The target was prefoldin subunit beta from Archaea.

Target sequence: MENDKMEIAQQLQIVVGEVQAVRQQIASLNAQVRELEGTIVAVSKQPDDLALHRQMGSILIEVEDREQLMQDLKLTLNQMASAVESMSQREKELVETYDKLKESLEG

Starting nanobody, numbered sequentially along its chain: EVQLVESGGGLVQPGGSLTLSCAASGFNFGYRIMAWYRQAPGKKRELVAGILVGGGTEYMDSVKGRFTISRDNAKNSVYLQMNSLRAEDTAVYYCARINGGDWWDPDDADSWGQGTLVTVSS

Predicted structure:
Amino acid sequence: MENDKMEIAQQLQIVVGEVQAVRQQIASLNAQVRELEGTIVAVSKQPDDLALHRQMGSILIEVEDREQLMQDLKLTLNQMASAVESMSQREKELVETYDKLKESLEG
Amino acid sequence: EVQLVESGGGLVQPGGSLTLSCAASGFNFGYRIMAWYRQAPGKKRELVAGILVGGGTEYMDSVKGRFTISRDNAKNSVYLQMNSLRAEDTAVYYCARINGGDWWDPDDADSWGQGTLVTVSS
Repeated sequence: MENDKMEIAQQLQIVVGEVQAVRQQIASLNAQVRELEGTIVAVSKQPDDLALHRQMGSILIEVEDREQLMQDLKLTLNQMASAVESMSQREKELVETYDKLKESLEG
Repeated sequence: EVQLVESGGGLVQPGGSLTLSCAASGFNFGYRIMAWYRQAPGKKRELVAGILVGGGTEYMDSVKGRFTISRDNAKNSVYLQMNSLRAEDTAVYYCARINGGDWWDPDDADSWGQGTLVTVSS
């Protein structure tokens, strides 16, 4: 029936857009992960006797516990991993939906 | 289900080399911090080496310069190259997935393998 094929084609367009959006979000997270890891490496290279500062808005606050900063950064990295896992699962589901709709349109 | 499977352990003479491998499955390996720990008889489990998502590494002092941790995200695998082995390196070696921020504390690992025995004996 023509209306059924048109409706499936419209849903395909929506799913393609959603796949592209999720892939862009995953790419953005990858960039953030790389930046965070670079920060972790940079902090690890600072001599123990040099002061570290973190920016809070318009002020700099001295970091008193460098080991706690490193732990917090690694924890954030793990939280980003959880976000990527969620987005990757959503991408997989969207690709499966796309495949099912495409089969319906071709059959 | 998360699975970590270690291999490559064995008997080796002092000064020898071994490569340990850990095959991971059941999670998005490329976005997880991974580590190797070891436990000698009667001792607490201790971090040997850790590896960040993009390959940044940290080592316990006694293995620096002798051990190298690496990862291959395409193969979902983490490796420990052990060179210049000493008797004190004898232990069961464990692959771990890190969930916390302090990999020096073994409680920050949320998943472990069964371990592979490394024996360094003359």

All structures and outcomes reported here were computed predictions, not measurements of binding.

## Candidate 1

The nanobody edits L52R+G55Y weakened predicted binding relative to the starting design, which remained the incumbent. In CDR2, L52 had packed against target E37 and I40, while the G55 backbone hydrogen-bonded to the same glutamate. The candidate could not be placed reliably. Arginine might have complemented that acidic residue, but the two larger side chains may have disturbed a closely fitted loop.

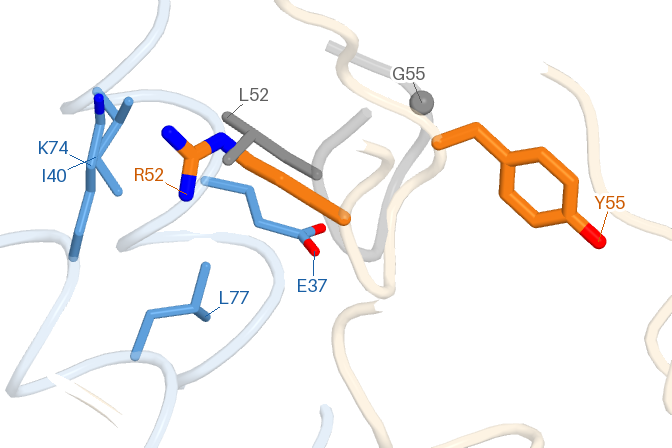
L52R+G55Y is shown with old side chains in gray, new ones in orange, and target E37, I40, K74 and L77 in blue. These views use one predicted model apiece and draw its polar contacts as dashes; the discussion ignores those that don't recur across predictions.

## Candidate 2

N28H+R32Q, both in CDR1, came out behind in the prediction. N28 had rested against target E85, and R32 had formed a salt bridge with it. Glutamine lacks the charge for that bridge, but with two edits and no dependable binding geometry, the cause remained open.

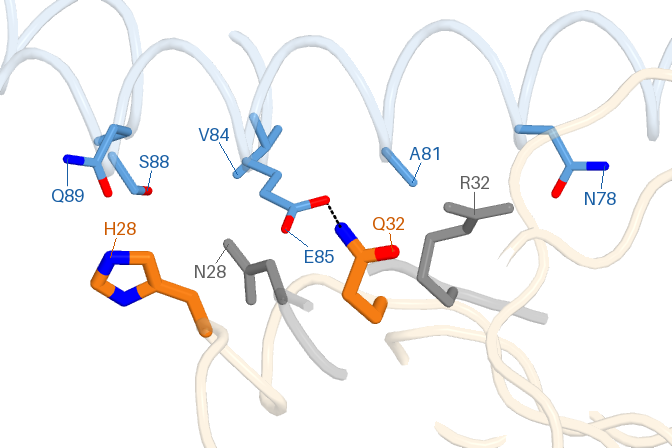
N28H+R32Q is shown beside target N78, A81, V84, E85, S88 and Q89.

## Candidate 3

With I33T+V53W+I98L+G100D, predicted affinity fell. Binder I33 and V53 had both packed against target L77, while the backbone of binder G100 bonded to target N78, which I98 only grazed. The new arrangement was uncertain. A more polar residue at 33, a bulky ring at 53 or the loss of glycine's flexibility could each have contributed.

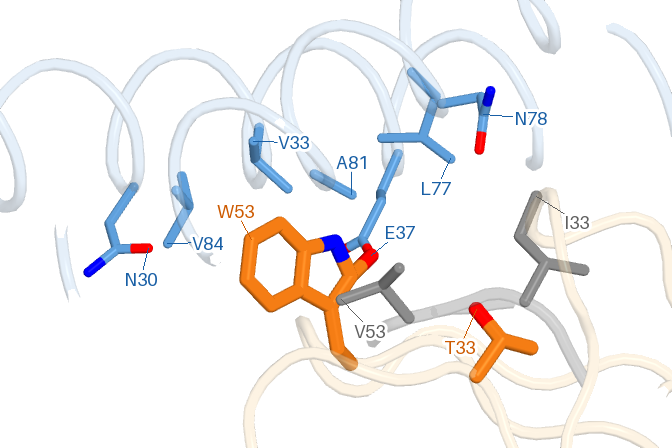
V53W and I33T appear with target N30, V33, E37, L77, N78, A81 and V84.

## Candidate 4

I98V in CDR3 was predicted to be harmless, but brought no gain and was not adopted. Both isoleucine and valine only brushed target N78, suggesting that the extra carbon of isoleucine did little at the interface.

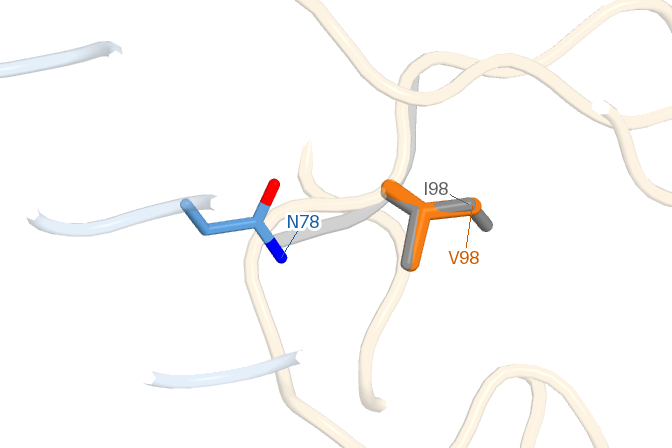
I98V is shown next to target N78.

## Candidate 5

G101V made the nanobody less likely to bind, by the model. This CDR3 glycine had lain lightly against target M70, Q71, K74 and L75. No reliable complex emerged with valine, whose branched side chain may have crowded the target helix or restricted the loop's shape.

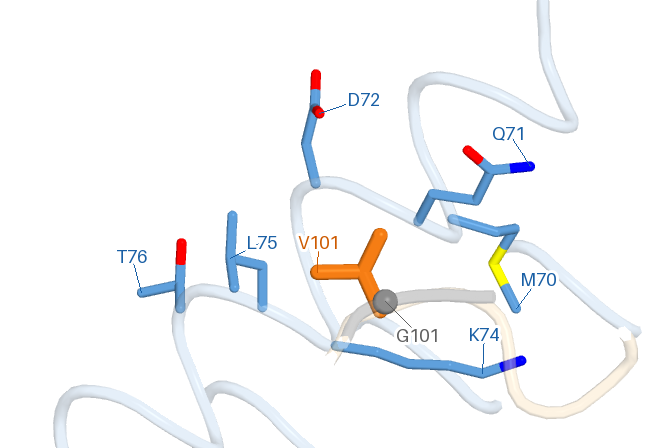
G101V is laid onto the incumbent's pose near target M70, Q71, K74 and L75.

## Candidate 6

Predicted binding was weaker for I33N+G55H+G100Q+G101S. The edits put a polar amide where I33 had met hydrophobic target L77 and replaced three glycines, two of which had made backbone hydrogen bonds to target E37 and N78. The candidate's placement was unresolved, and lost packing could not be separated from altered loop geometry.

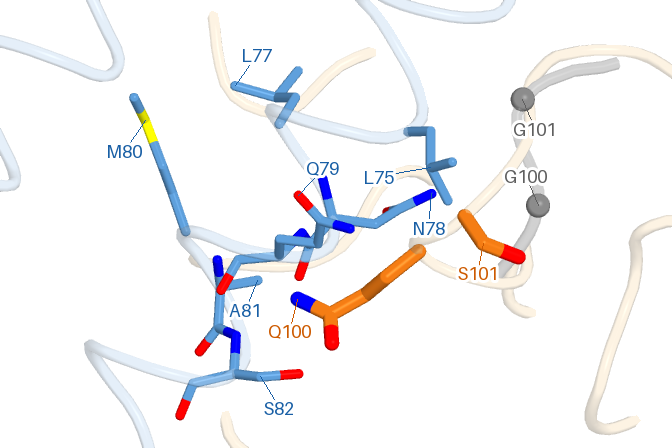
G100Q and G101S are laid onto the incumbent's pose near target L75, L77, N78 and A81.

## Candidate 7

F27G+Y31N+R32N+W103Y was predicted to be harmful. Binder Y31 had hydrogen-bonded to target N30 and packed against target A81 and V84. Binder R32 had paired with target E85, which F27 scarcely reached, and binder W103 had lain against target K74. Shrinking all four side chains plausibly removed useful surface, although no trustworthy structure was available to show this.

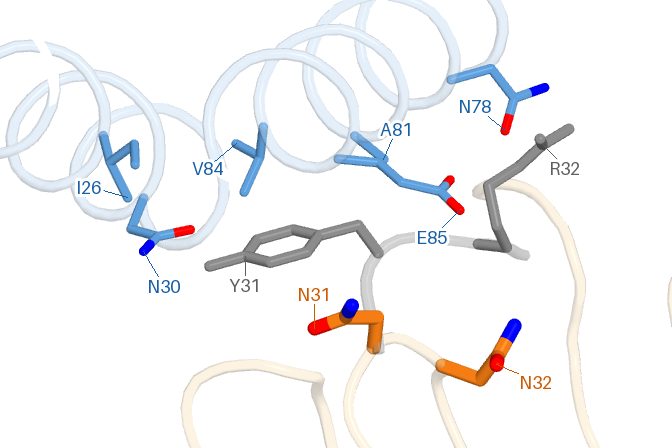
Y31N and R32N appear with target I26, N30, N78, A81, V84 and E85.

## Candidate 8

F27L+G101Y lowered predicted affinity. Neither original residue had made more than glancing contact, and the candidate had no well-defined position on the target. Given the result for G101V, the tyrosine was the likelier cause, though an effect of F27L was not excluded.

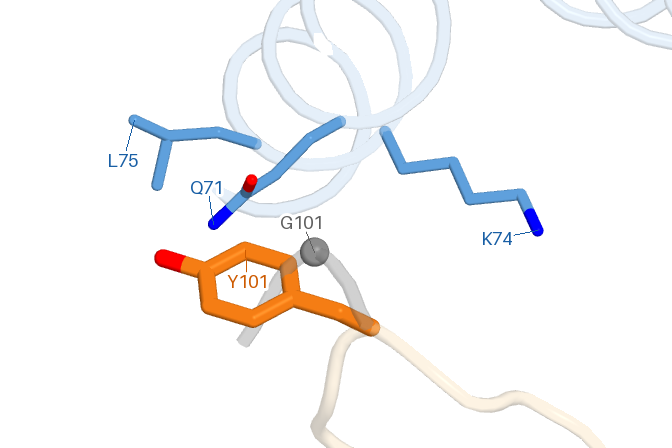
G101Y is shown beside target Q71, K74 and L75.

## Candidate 9

G101S alone came out behind in the prediction, and its binding geometry was uncertain. Since small, polar serine was disfavored as well as valine, the position probably depended on glycine itself, either for a close approach to the helix or for backbone angles that other residues adopt poorly.

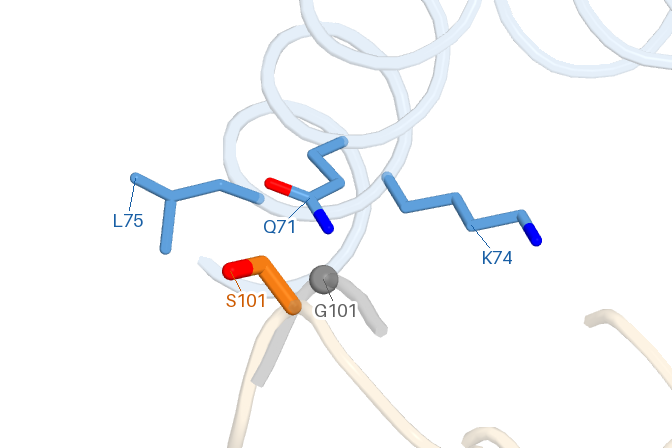
G101S is shown beside target Q71, K74 and L75.

## Candidate 10

V53L+N99S raised predicted affinity, and this candidate became the incumbent. V53 had packed against target V33 and L77 and bonded through its backbone to target E37, whereas L53 only skimmed target V33, E37 and A81. In CDR3, the backbone bond from N99 to target N78 gave way to light contacts between S99 and target L75 and N78.

Elsewhere, binder N28 gained a backbone hydrogen bond to target E85, and binder G56 lost one to target E37. Leucine kept position 53 hydrophobic, but the contacts did not explain the improvement or show which edit produced it.

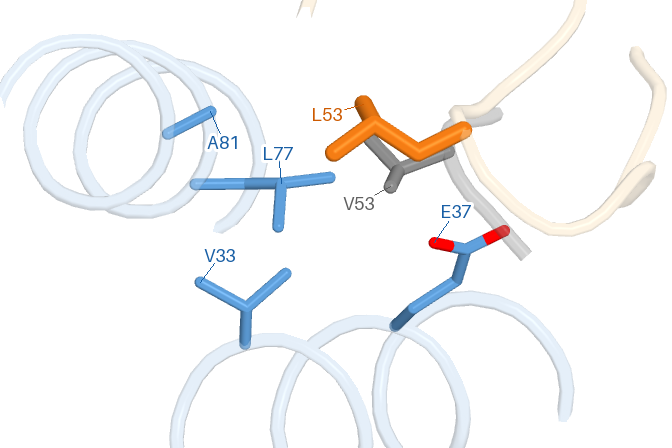
V53L appears with target V33, E37, L77 and A81.

## Candidate 11

G54Y in CDR2 strengthened predicted binding and was carried into the incumbent. Tyrosine kept the backbone hydrogen bond to target E37 and added packing against target V33, R34 and E37. Binder L52 also reached target L77, and binder G56 regained its bond to target E37. This glycine apparently had room for a ring, which could cover valine and the nonpolar stems of the charged side chains.

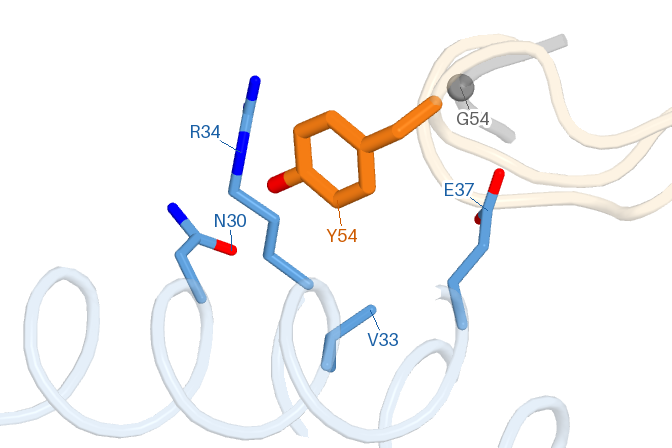
G54Y is shown with target N30, V33, R34 and E37.

## Candidate 12

R32Y left predicted affinity about the same and was not retained. In the incumbent, R32 no longer had a steady target contact, whereas Y32 hydrogen-bonded to and packed against target E85. That gain may have been offset by lost packing between binder I33, L52 and Y54 and target N78, L77 and V33, respectively.

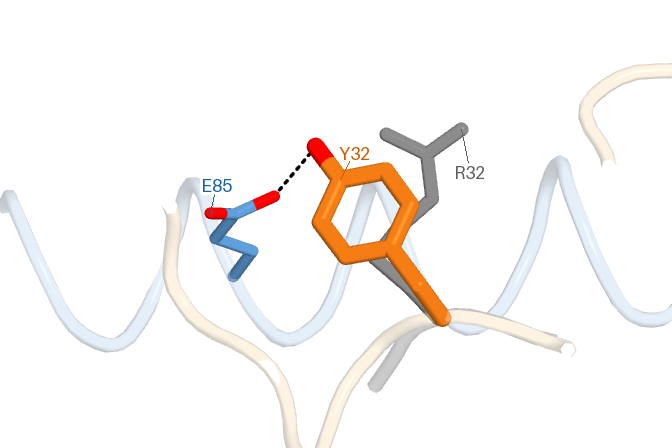
R32Y is shown next to target E85.

## Candidate 13

Y31P+I33V+G100A+D102E came out far behind in the prediction. Binder Y31 had covered target A81 and V84, and binder I33 had met target L77 and N78. In CDR3, G100 had bonded to target N78 and D102 had rested on target Q71. Proline removed an aromatic ring and constrained the backbone, but without a credible complex, no single edit could be blamed.

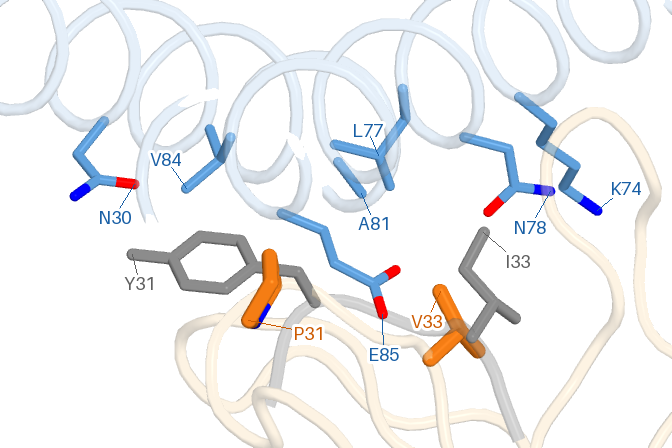
Y31P and I33V appear with target N30, K74, L77, N78, A81, V84 and E85.

## Candidate 14

N28S+L53I was predicted to be neutral, so the incumbent stood. S28 kept the packing against target E85 and formed a hydrogen bond to it. I53 reproduced the contacts that L53 made in this incumbent, a backbone bond to target E37 and packing against target L77. Position 53 thus appeared to accept either aliphatic shape.

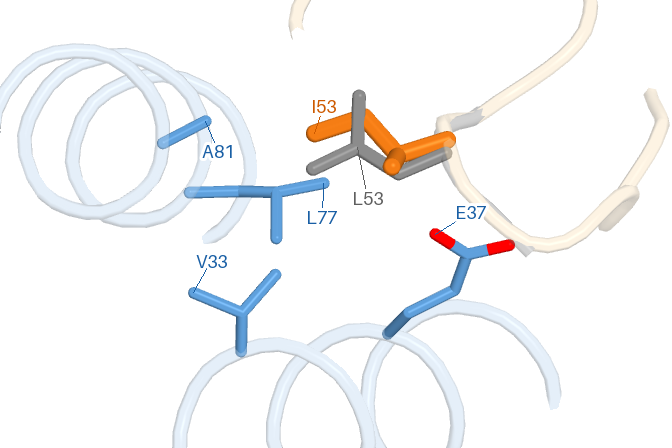
L53I is shown among target V33, E37, L77 and A81.

## Candidate 15

Predicted affinity fell sharply with L53N+W103D, and the model could not settle on a pose. Asparagine replaced a hydrophobic partner of target L77, and aspartate replaced the ring that had lain against target K74. Lost nonpolar packing at either site may have outweighed any attraction between aspartate and lysine.

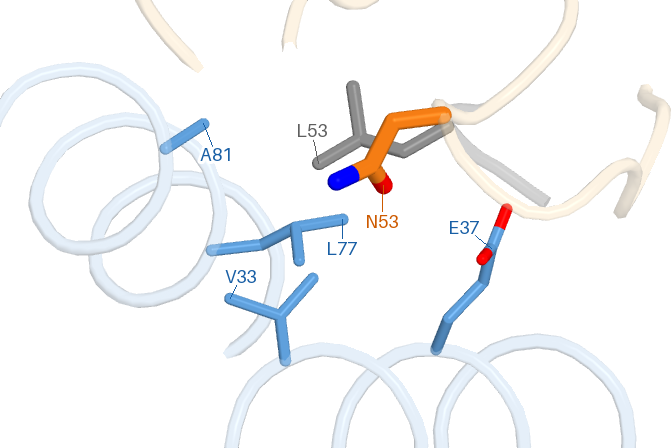
L53N is shown among target V33, E37, L77 and A81.

## Candidate 16

F27H+Y31R+I33R+G101A was far less likely to bind, by the model. F27 had made no lasting contact, but binder Y31 and I33 had covered a largely nonpolar stretch that included target L77, A81 and V84. Charged arginines probably suited it poorly, and the sensitive binder glycine at 101 was also replaced. The new contacts could not be established.

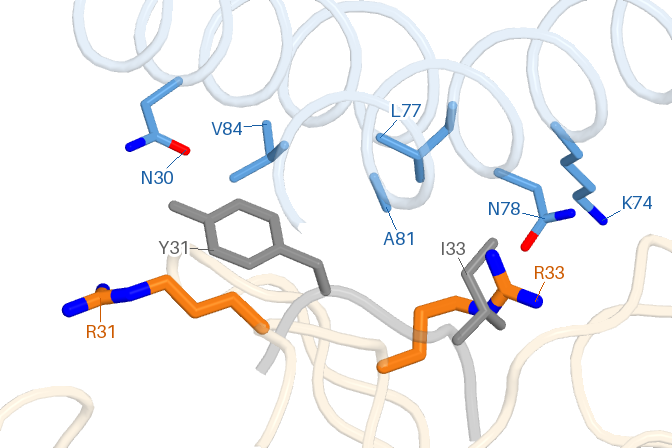
Y31R and I33R appear with target N30, K74, L77, N78, A81 and V84.

## Candidate 17

I98V, applied to the current incumbent, left predicted binding essentially unchanged and was not kept. Contact with target N78 remained marginal. Binder R32 recovered its salt bridge to target E85, so restoring that bridge was not enough to improve the prediction.

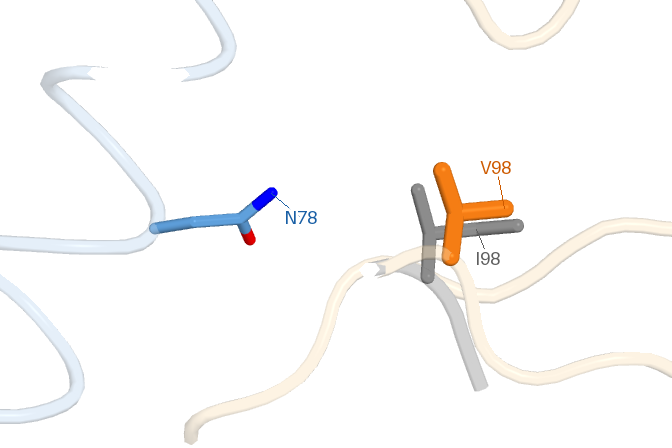
I98V is shown beside target N78.

## Candidate 18

L53D+G55D made predicted binding much weaker. Both original residues had hydrogen-bonded through their backbones to target E37, and L53 had also packed against target L77. Although the complex was too uncertain to inspect, repulsion between the new carboxylates and the glutamate, together with lost hydrophobic packing, offered a plausible explanation.

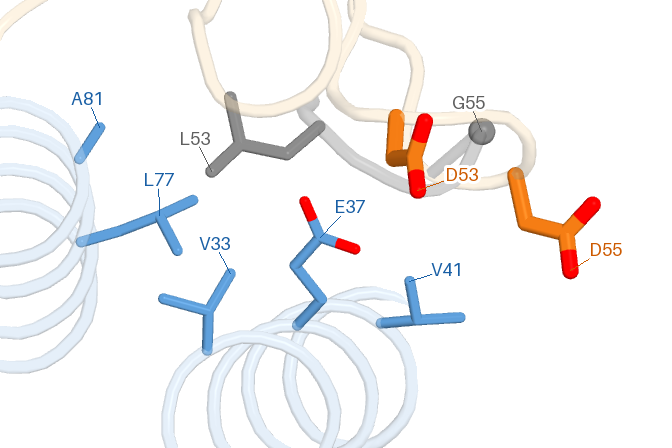
L53D+G55D appears with target V33, E37, V41, L77 and A81.

## Candidate 19

F29L+R32Y+I98V+W104D came out ahead in the prediction and became the incumbent. Y32 packed against and hydrogen-bonded to target E85, where R32 had lacked a steady contact. Binder position 29 made no persistent contact before or after, and position 98 still only grazed target N78. W104 had not engaged the target steadily, while D104 sat near target E67, a potentially repulsive pairing. Packing from binder N28 to target E85 and from binder L52 to target L77 was lost.

R32Y and I98V had each been neutral alone, so the gain presumably involved the other two edits or the combination. The contacts did not account for it.

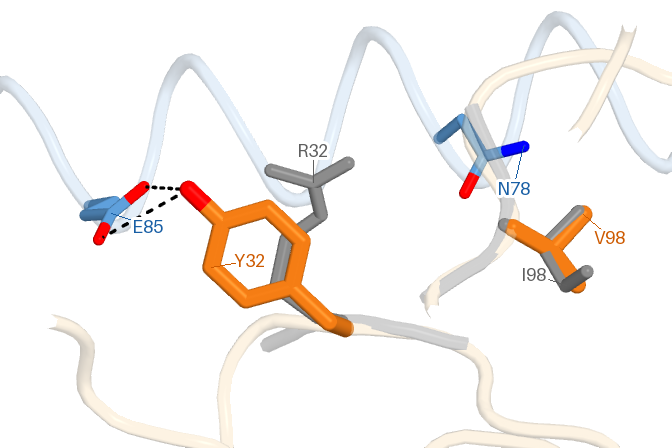
R32Y and I98V are shown with target N78 and E85.

## Final design and target preferences

The best design carried F29L+R32Y+V53L+G54Y+I98V+N99S+W104D. It came out far ahead of the starting nanobody in the prediction, and its interface was modelled with moderate confidence.

Final sequence: EVQLVESGGGLVQPGGSLTLSCAASGFNLGYYIMAWYRQAPGKKRELVAGILLYGGTEYMDSVKGRFTISRDNAKNSVYLQMNSLRAEDTAVYYCARVSGGDWDDPDDADSWGQGTLVTVSS

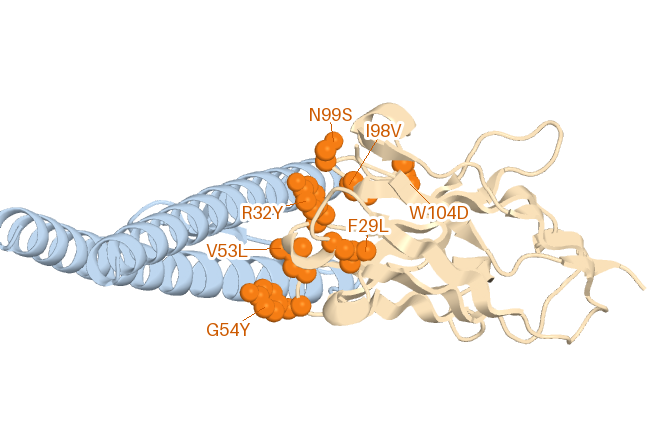
The whole final complex is shown with the target in pale blue, the binder in pale orange and the side chains that differ from the start as orange spheres.

The predictions favored a binder that combined backbone hydrogen bonds with nonpolar packing along the target's helices. The backbone of binder residues 53 to 56 held target E37, and that of binder S99 and G100 held target N78. In CDR2, L52 packed against target E37 and I40, and position 53 accepted valine, leucine or isoleucine. Tyrosine at 54, lying against target V33, R34 and E37, was the only edit to raise predicted affinity on its own.

In CDR1, the favored design kept hydrophobic I33 against target L77 and N78, and aromatic Y31 against target V84 and E85, now with a hydrogen bond to target S88. Binder position 32 accommodated either arginine or tyrosine near target E85. Target K74 was met by the ring of binder W103 and a salt bridge from binder E58, which was never varied, while binder D102 rested on target Q71.

The clearest edit to avoid was replacement of binder G101, despite its faint contacts. Combined edits gave less direct evidence against polar or charged residues at binder positions 33 and 53, tryptophan at 53, acidic groups near target E37, removal of the rings at binder 31 and 103, and side chains at binder G55 or G100. The predictions thus favored preserving these glycines and the hydrophobic contacts around them, while adding aromatic surface where the loop had room, as at position 54.